Q: How does a nanobody grip a mostly greasy patch of prolines, leucines, methionines and phenylalanines while accommodating an aspartate and an asparagine? That is the problem on this MxaD family protein from Bacteroidota.

The target is: MGNVSVTKSINVSAQSAWEELSSFKGIENYSPIAKSVTTGEGTGATRVCTMPDGAEIDEILNKVDNDNMHFQYAINSEPFPVTGYVSDVKVKPTGDNSCEITWACTYNSAEEVEANMNGLFGGFYNLIIDGLEGHLN

The starting nanobody is: QLQLVETGGGLVKPGGSLRLSCVVSGFPLRFYIMAWVRQAPGKELEWVSSIGHLLFEIYYEDSVKGRFTISTDNAKNTLYLQMSSLKPEDTAVYYCARLDYDTAAIEYWGQGTQVTVSS

Modelled complex:
Amino acid sequence: MGNVSVTKSINVSAQSAWEELSSFKGIENYSPIAKSVTTGEGTGATRVCTMPDGAEIDEILNKVDNDNMHFQYAINSEPFPVTGYVSDVKVKPTGDNSCEITWACTYNSAEEVEANMNGLFGGFYNLIIDGLEGHLN
Amino acid sequence: QLQLVETGGGLVKPGGSLRLSCVVSGFPLRFYIMAWVRQAPGKELEWVSSIGHLLFEIYYEDSVKGRFTISTDNAKNTLYLQMSSLKPEDTAVYYCARLDYDTAAIEYWGQGTQVTVSS
């Protein structure tokens, strides 16, 4: 069982970060993802992310908790050598113009690929959080 | 069976260009950090360039920046090194390698392809 968690503080209000992330839209504007298309809103919404190499990642929003600034999504496609991928994203206010973002996941994989996938997912989360900060400032 | 096979080396005059290819089998290179390393005669192994394809993390050793370009073709599971403005000091055996995400240690490498830059 793989387990990844990245926590970073950024100089963006919690509300701004939450609105952008929880919309489940526009991730290409602050990440390496080339294109995204979202269908629906809130719990049950789906998103297809197209990577620069053309690979598509199908995602579903399992739940959205606006009161606690927490959403959870899963991956429905198999571009990665993992199963049961579920990610939790949380935003925590730390000041009027600052927040802390935690991006975490759990998944199953063959033992021999787990360390590599931890590095890949953690690297992705780190890039997204930094990109969000740049996008919103 | 993991295999990394380098091709594209040869003899070239200073200022010339070569493109190295590394065909990878046994794993999809897009999920790994891949690198080119080289060893000149009598010298230690030198890191040249690396790419983490999905993270868009591309790095170059200072002496090759602006002259060499690393890239991938995922459909062919192939890593490339486009070399231009070649200099005699670029003469070496070039190896394709897969690196560990945490340590950057070489996990697997190929048999190498010789590049000779000479008048």

A: Every structure here is modelled, and every effect on binding is a computational judgment of the interface, not a measurement. Numbering runs sequentially along each chain, without an antibody scheme. Each candidate is compared with the reference, the best design so far.

Q: Mutating the binder's glycine 52 to glutamine and phenylalanine 56 to glycine leaves binding about equal. True or false?

A: False; predicted binding is far better, and this becomes the reference. In CDR2, Gln52 brushes the target's Leu120, where glycine had no lasting contact, while Gly56 gives up packing against the target's Pro32 and Pro52. These contacts don't explain the gain, and neither mutation can be credited alone.

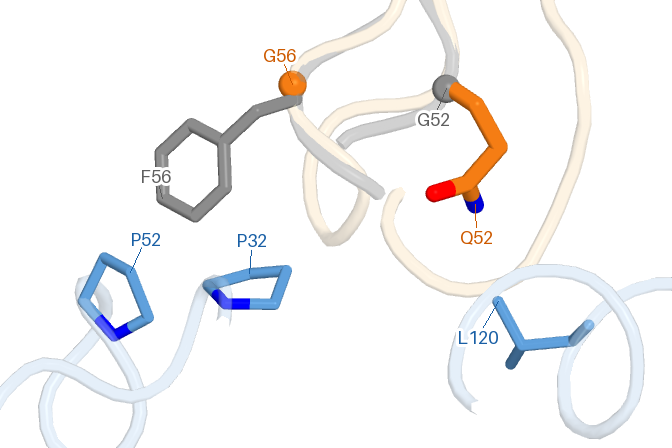
Glycine 52 to glutamine and phenylalanine 56 to glycine, old side chains gray and new orange, with target Pro32, Pro52 and Leu120 in blue. Only one of the repeated predictions is pictured each time, with dashes for its possible hydrogen bonds; the text goes by what most predictions agree on, which may be fewer bonds.

Q: My colleague thinks phenylalanine 31 to arginine binds more poorly. Is that so?

A: Yes, far more poorly in the prediction. Phe31, in CDR1, rests on the target's Pro79, Phe80 and Pro81, and its backbone hydrogen-bonds to Asn116. With arginine, no reliable pose emerges, probably because a charge suits that nonpolar loop badly.

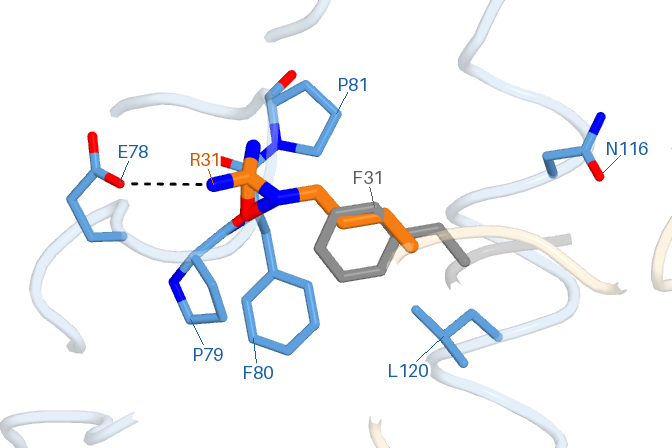
Phenylalanine 31 to arginine, with target Pro79, Phe80, Pro81 and Asn116.

Q: Following tyrosine 32 to threonine, how does the candidate compare?

A: It is predicted to bind far worse. Tyr32 in CDR1 lies against the target's helical Asn116, and the candidate cannot be placed confidently. Threonine may be too short to replace the ring.

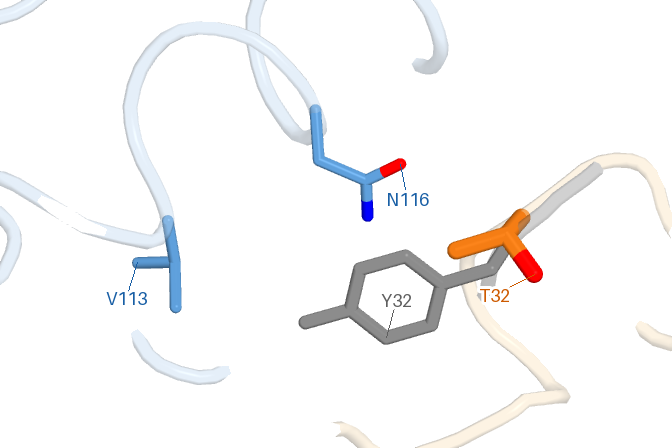
Tyrosine 32 to threonine, with target Val113 and Asn116.

Q: Does tyrosine 32 to arginine weaken binding?

A: Yes, greatly, as modelled. The pose is again uncertain, suggesting that length alone cannot replace an aromatic face against the target's Asn116.

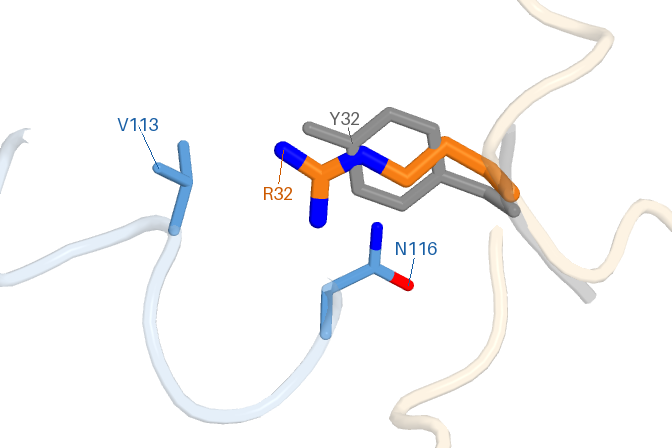
Tyrosine 32 to arginine, with target Val113 and Asn116.

Q: Is tyrosine 101 to arginine expected to increase affinity?

A: No; a decrease is expected. This CDR3 position still touches the target's Gly119 but loses its hydrogen bond to that backbone. The loss may outweigh a new contact between binder Phe31 and target Leu120.

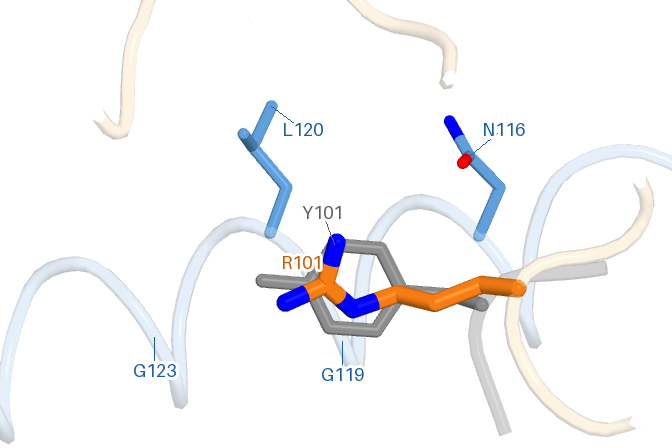
Tyrosine 101 to arginine, with target Asn116, Gly119 and Leu120.

Q: The arginine 30 to glutamate candidate and the reference bind about equally. True or false?

A: False; computed binding is far worse. In this reference, Arg30 of CDR1 only grazes the target's Asp53 and Pro79. Glutamate puts a negative charge near that aspartate, so repulsion is the likely cause.

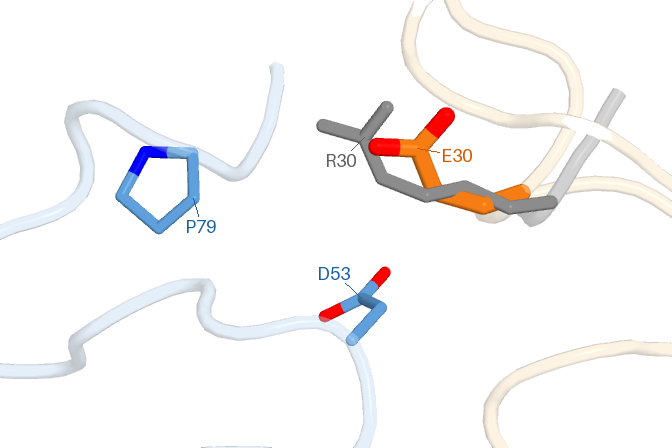
Arginine 30 to glutamate, with target Asp53 and Pro79.

Q: Does combining phenylalanine 31 to arginine with leucine 55 to serine hurt binding, as my colleague suspects?

A: Yes, a large loss is predicted, with no dependable pose. In the reference, Phe31 covers the target's loop around Phe80, and Leu55 in CDR2 covers its helical Leu120, Gly123, Phe124 and Leu127. Arg31 already does poorly alone, so serine's share is unknown.

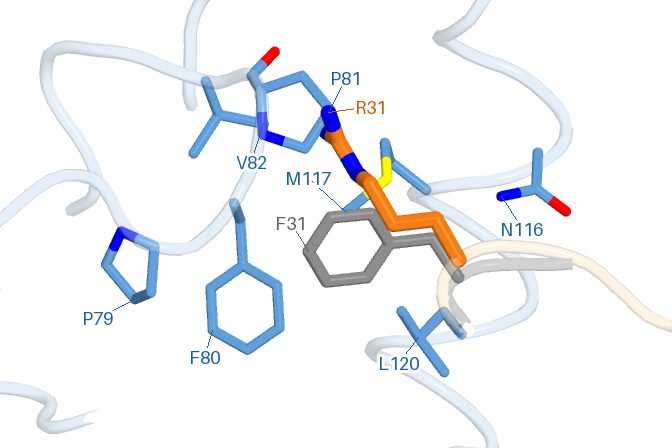
Phenylalanine 31 to arginine, overlaid on the reference pose, with target Pro79, Phe80 and Pro81.

Q: How does binding compare after aspartate 102 to histidine?

A: It is predicted to be comparable, so the reference stays. Asp102 in CDR3 hardly reaches the target's Ala115, whereas histidine presses against it and hydrogen-bonds to its backbone. Added contact need not bring a benefit.

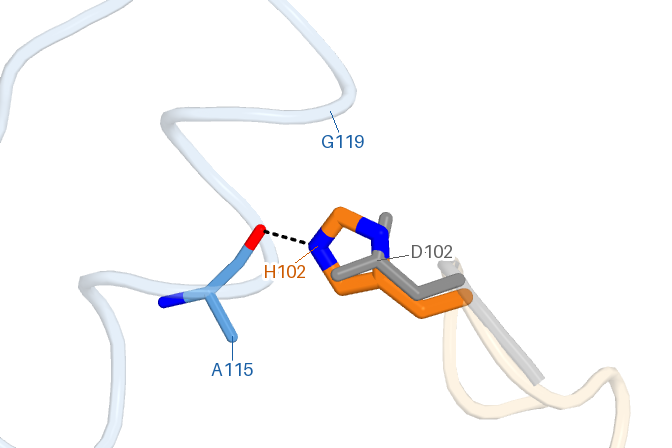
Aspartate 102 to histidine, with target Ala115 and Gly119.

Q: Does glutamate 57 to leucine weaken binding?

A: No, modelled binding is far stronger, and the mutation is carried forward. Glu57 in CDR2 has no stable target partner, but leucine meets the target's Leu127, plausibly extending the hydrophobic interface. The binder's Phe31 and Tyr101 also gain packing against target Leu120 and Asn116, respectively.

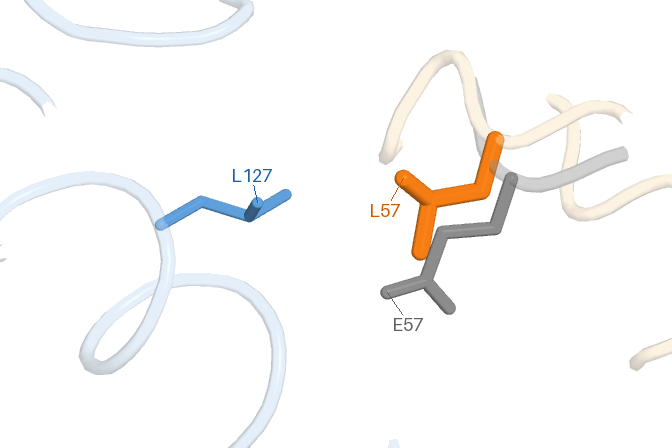
Glutamate 57 to leucine, with target Leu127.

Q: Should leucine 55 to isoleucine raise affinity?

A: No; a large decrease is expected. Isoleucine keeps the target's Phe124 but loses Leu120, Gly123 and Leu127. Binder Leu57 also leaves Leu127, although binder Leu54 picks up the target's Met51 and Phe80. Branching nearer the backbone probably fits this helix poorly.

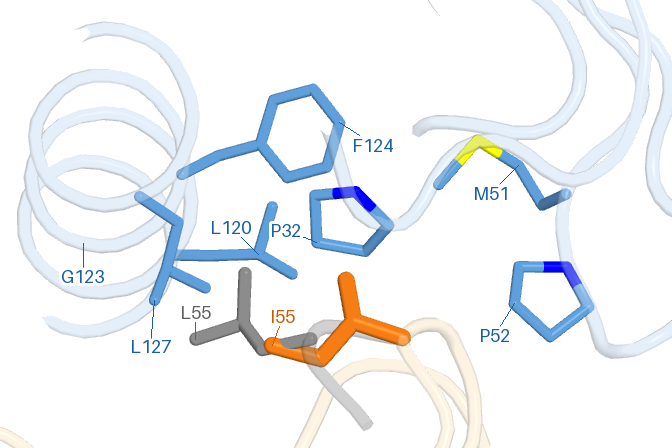
Leucine 55 to isoleucine, with target Leu120, Gly123, Phe124 and Leu127.

Q: Tyrosine 101 to asparagine makes little difference to binding. True or false?

A: False; the prediction is far worse. Asparagine retains tyrosine's contacts with the target's Asn116, Gly119 and Leu120 and adds hydrogen bonds to Asn116. However, binder Phe31 loses its own bond to Asn116, and both it and binder Leu54 leave Leu120, so the cost may be indirect.

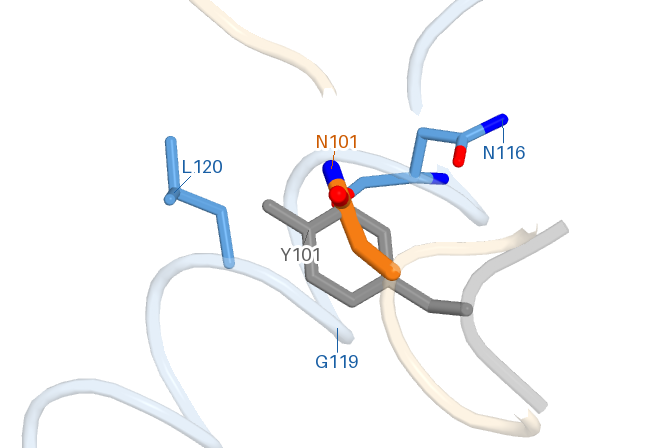
Tyrosine 101 to asparagine, with target Asn116, Gly119 and Leu120.

Q: My colleague expects poorer binding from leucine 55 to isoleucine with aspartate 102 to tyrosine. Do you agree?

A: Yes, computed binding is far poorer. Tyr102 adds packing and hydrogen bonds at the target's Asn118 and Gly119, where aspartate has no steady contact, but Ile55 loses target Gly123 and Leu127. The tyrosine evidently fails to rescue the isoleucine.

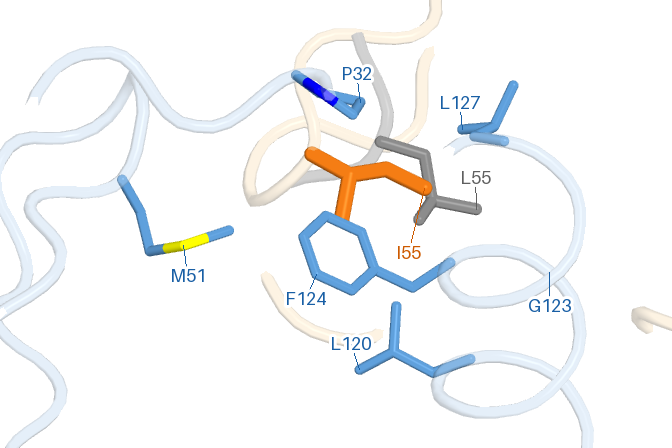
Leucine 55 to isoleucine in the double mutant, with target Leu120, Gly123, Phe124 and Leu127.

Q: Following histidine 53 to proline, how does the binder fare?

A: It is predicted to bind better and becomes the reference. His53 in CDR2 leans on and hydrogen-bonds to the target's Asp53, which proline only skims. Binder Leu54 gains target Met51 and Phe80, while binder Leu55 loses target Gly123 and Leu127. Proline's rigidity may favor a useful loop shape, though the contacts don't settle this.

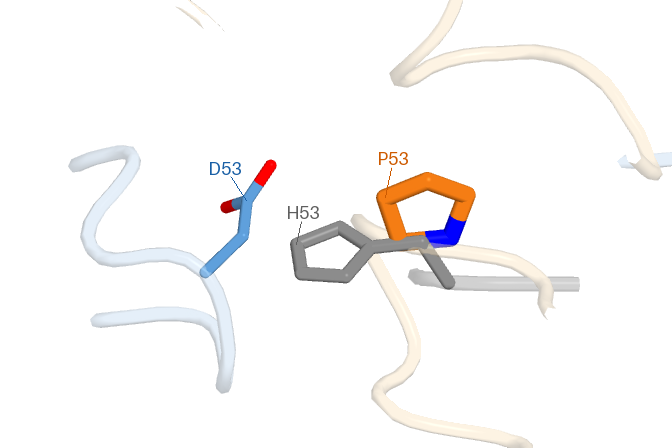
Histidine 53 to proline, with target Asp53.

Q: Does glutamine 52 to isoleucine weaken binding?

A: No, predicted binding looks unaffected, and Gln52 stays. Glutamine now sits against the target's Leu120, which isoleucine scarcely reaches, and binder Leu57 loses target Leu127. Extra hydrophobicity here seems to offer nothing.

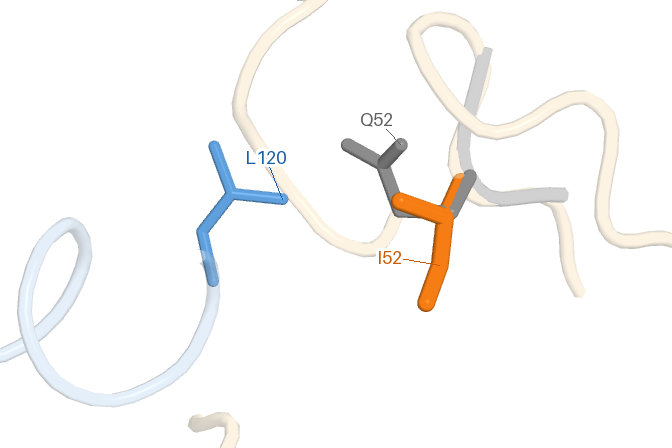
Glutamine 52 to isoleucine, with target Leu120.

Q: Are tyrosine 32 to lysine and tyrosine 101 to glutamate together expected to increase affinity?

A: No; a steep drop is expected. Lys32 still touches the target's Asn116, while Glu101 trades packing against target Asn116, Gly119 and Leu120 for a hydrogen bond to Asn116. Losing both rings may matter, but their shares cannot be separated.

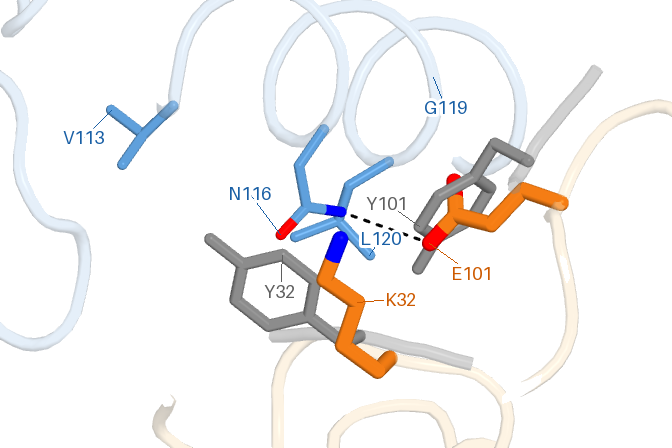
Tyrosine 32 to lysine and tyrosine 101 to glutamate, with target Asn116, Gly119 and Leu120.

Q: The arginine 30 to tryptophan candidate binds about as well as the reference. True or false?

A: False; modelled binding is far worse. Arg30 now forms a salt bridge with the target's Asp53. Tryptophan instead lies on target Pro79 and Phe80, and the pose shifts, costing contacts with Leu120 and Leu127. As with glutamate, the result suggests that positive charge matters here.

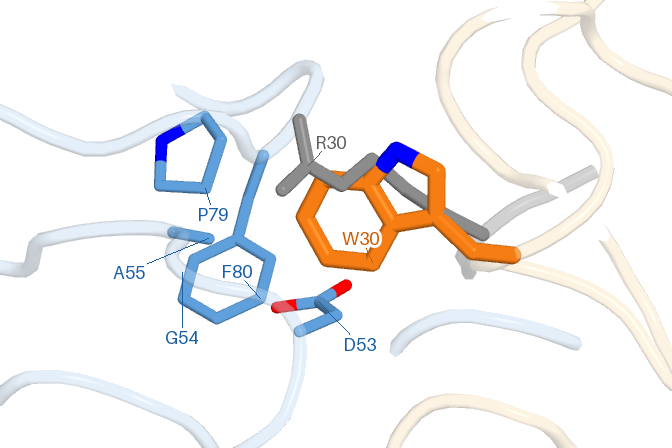
Arginine 30 to tryptophan, with target Asp53, Pro79 and Phe80.

Q: Is it true, as my colleague thinks, that leucine 54 to glutamate binds less well?

A: Yes, far less well by prediction. Leu54 in CDR2 nestles against the target's Met51, Phe80 and Leu120. Glutamate instead touches target Phe124 and sits near Asp53, probably adding repulsion to the loss of nonpolar packing.

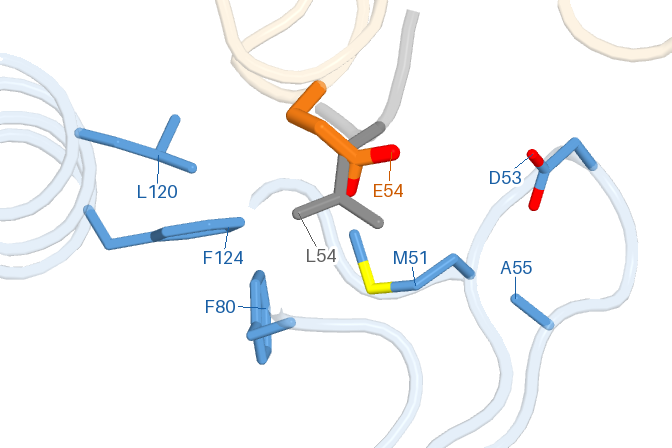
Leucine 54 to glutamate, with target Met51, Asp53, Phe80 and Phe124.

Q: Which candidate ranks best overall?

A: The one combining glycine 52 to glutamine, histidine 53 to proline, phenylalanine 56 to glycine and glutamate 57 to leucine. It is predicted to bind far better than the start, with a confidently modelled interface.

Its sequence is: QLQLVETGGGLVKPGGSLRLSCVVSGFPLRFYIMAWVRQAPGKELEWVSSIQPLLGLIYYEDSVKGRFTISTDNAKNTLYLQMSSLKPEDTAVYYCARLDYDTAAIEYWGQGTQVTVSS

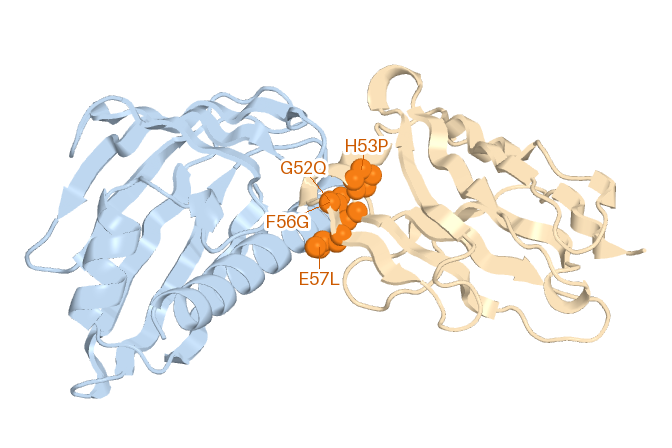
The final complex, target pale blue and binder pale orange, with side chains that differ from the start as orange spheres.

Q: What does this target want from a binder?

A: The predictions favor a nonpolar core: binder Phe31 on the target's loop around Phe80, and leucines at binder positions 54, 55 and 57, together covering target Met51, Phe80, Leu120, Phe124 and Leu127. They favor the binder's Tyr32 and Tyr101 against target Asn116, and its Arg30 paired with target Asp53, which framework Asn74 also hydrogen-bonds. In the binder, proline is preferred to histidine at 53, while 52 and 102 tolerate some change.

They disfavor acidic side chains near the target's Asp53, charges in the core, replacing the aromatic rings at binder positions 31, 32 and 101, and even isoleucine at 55, where shape appears to matter as well as greasiness.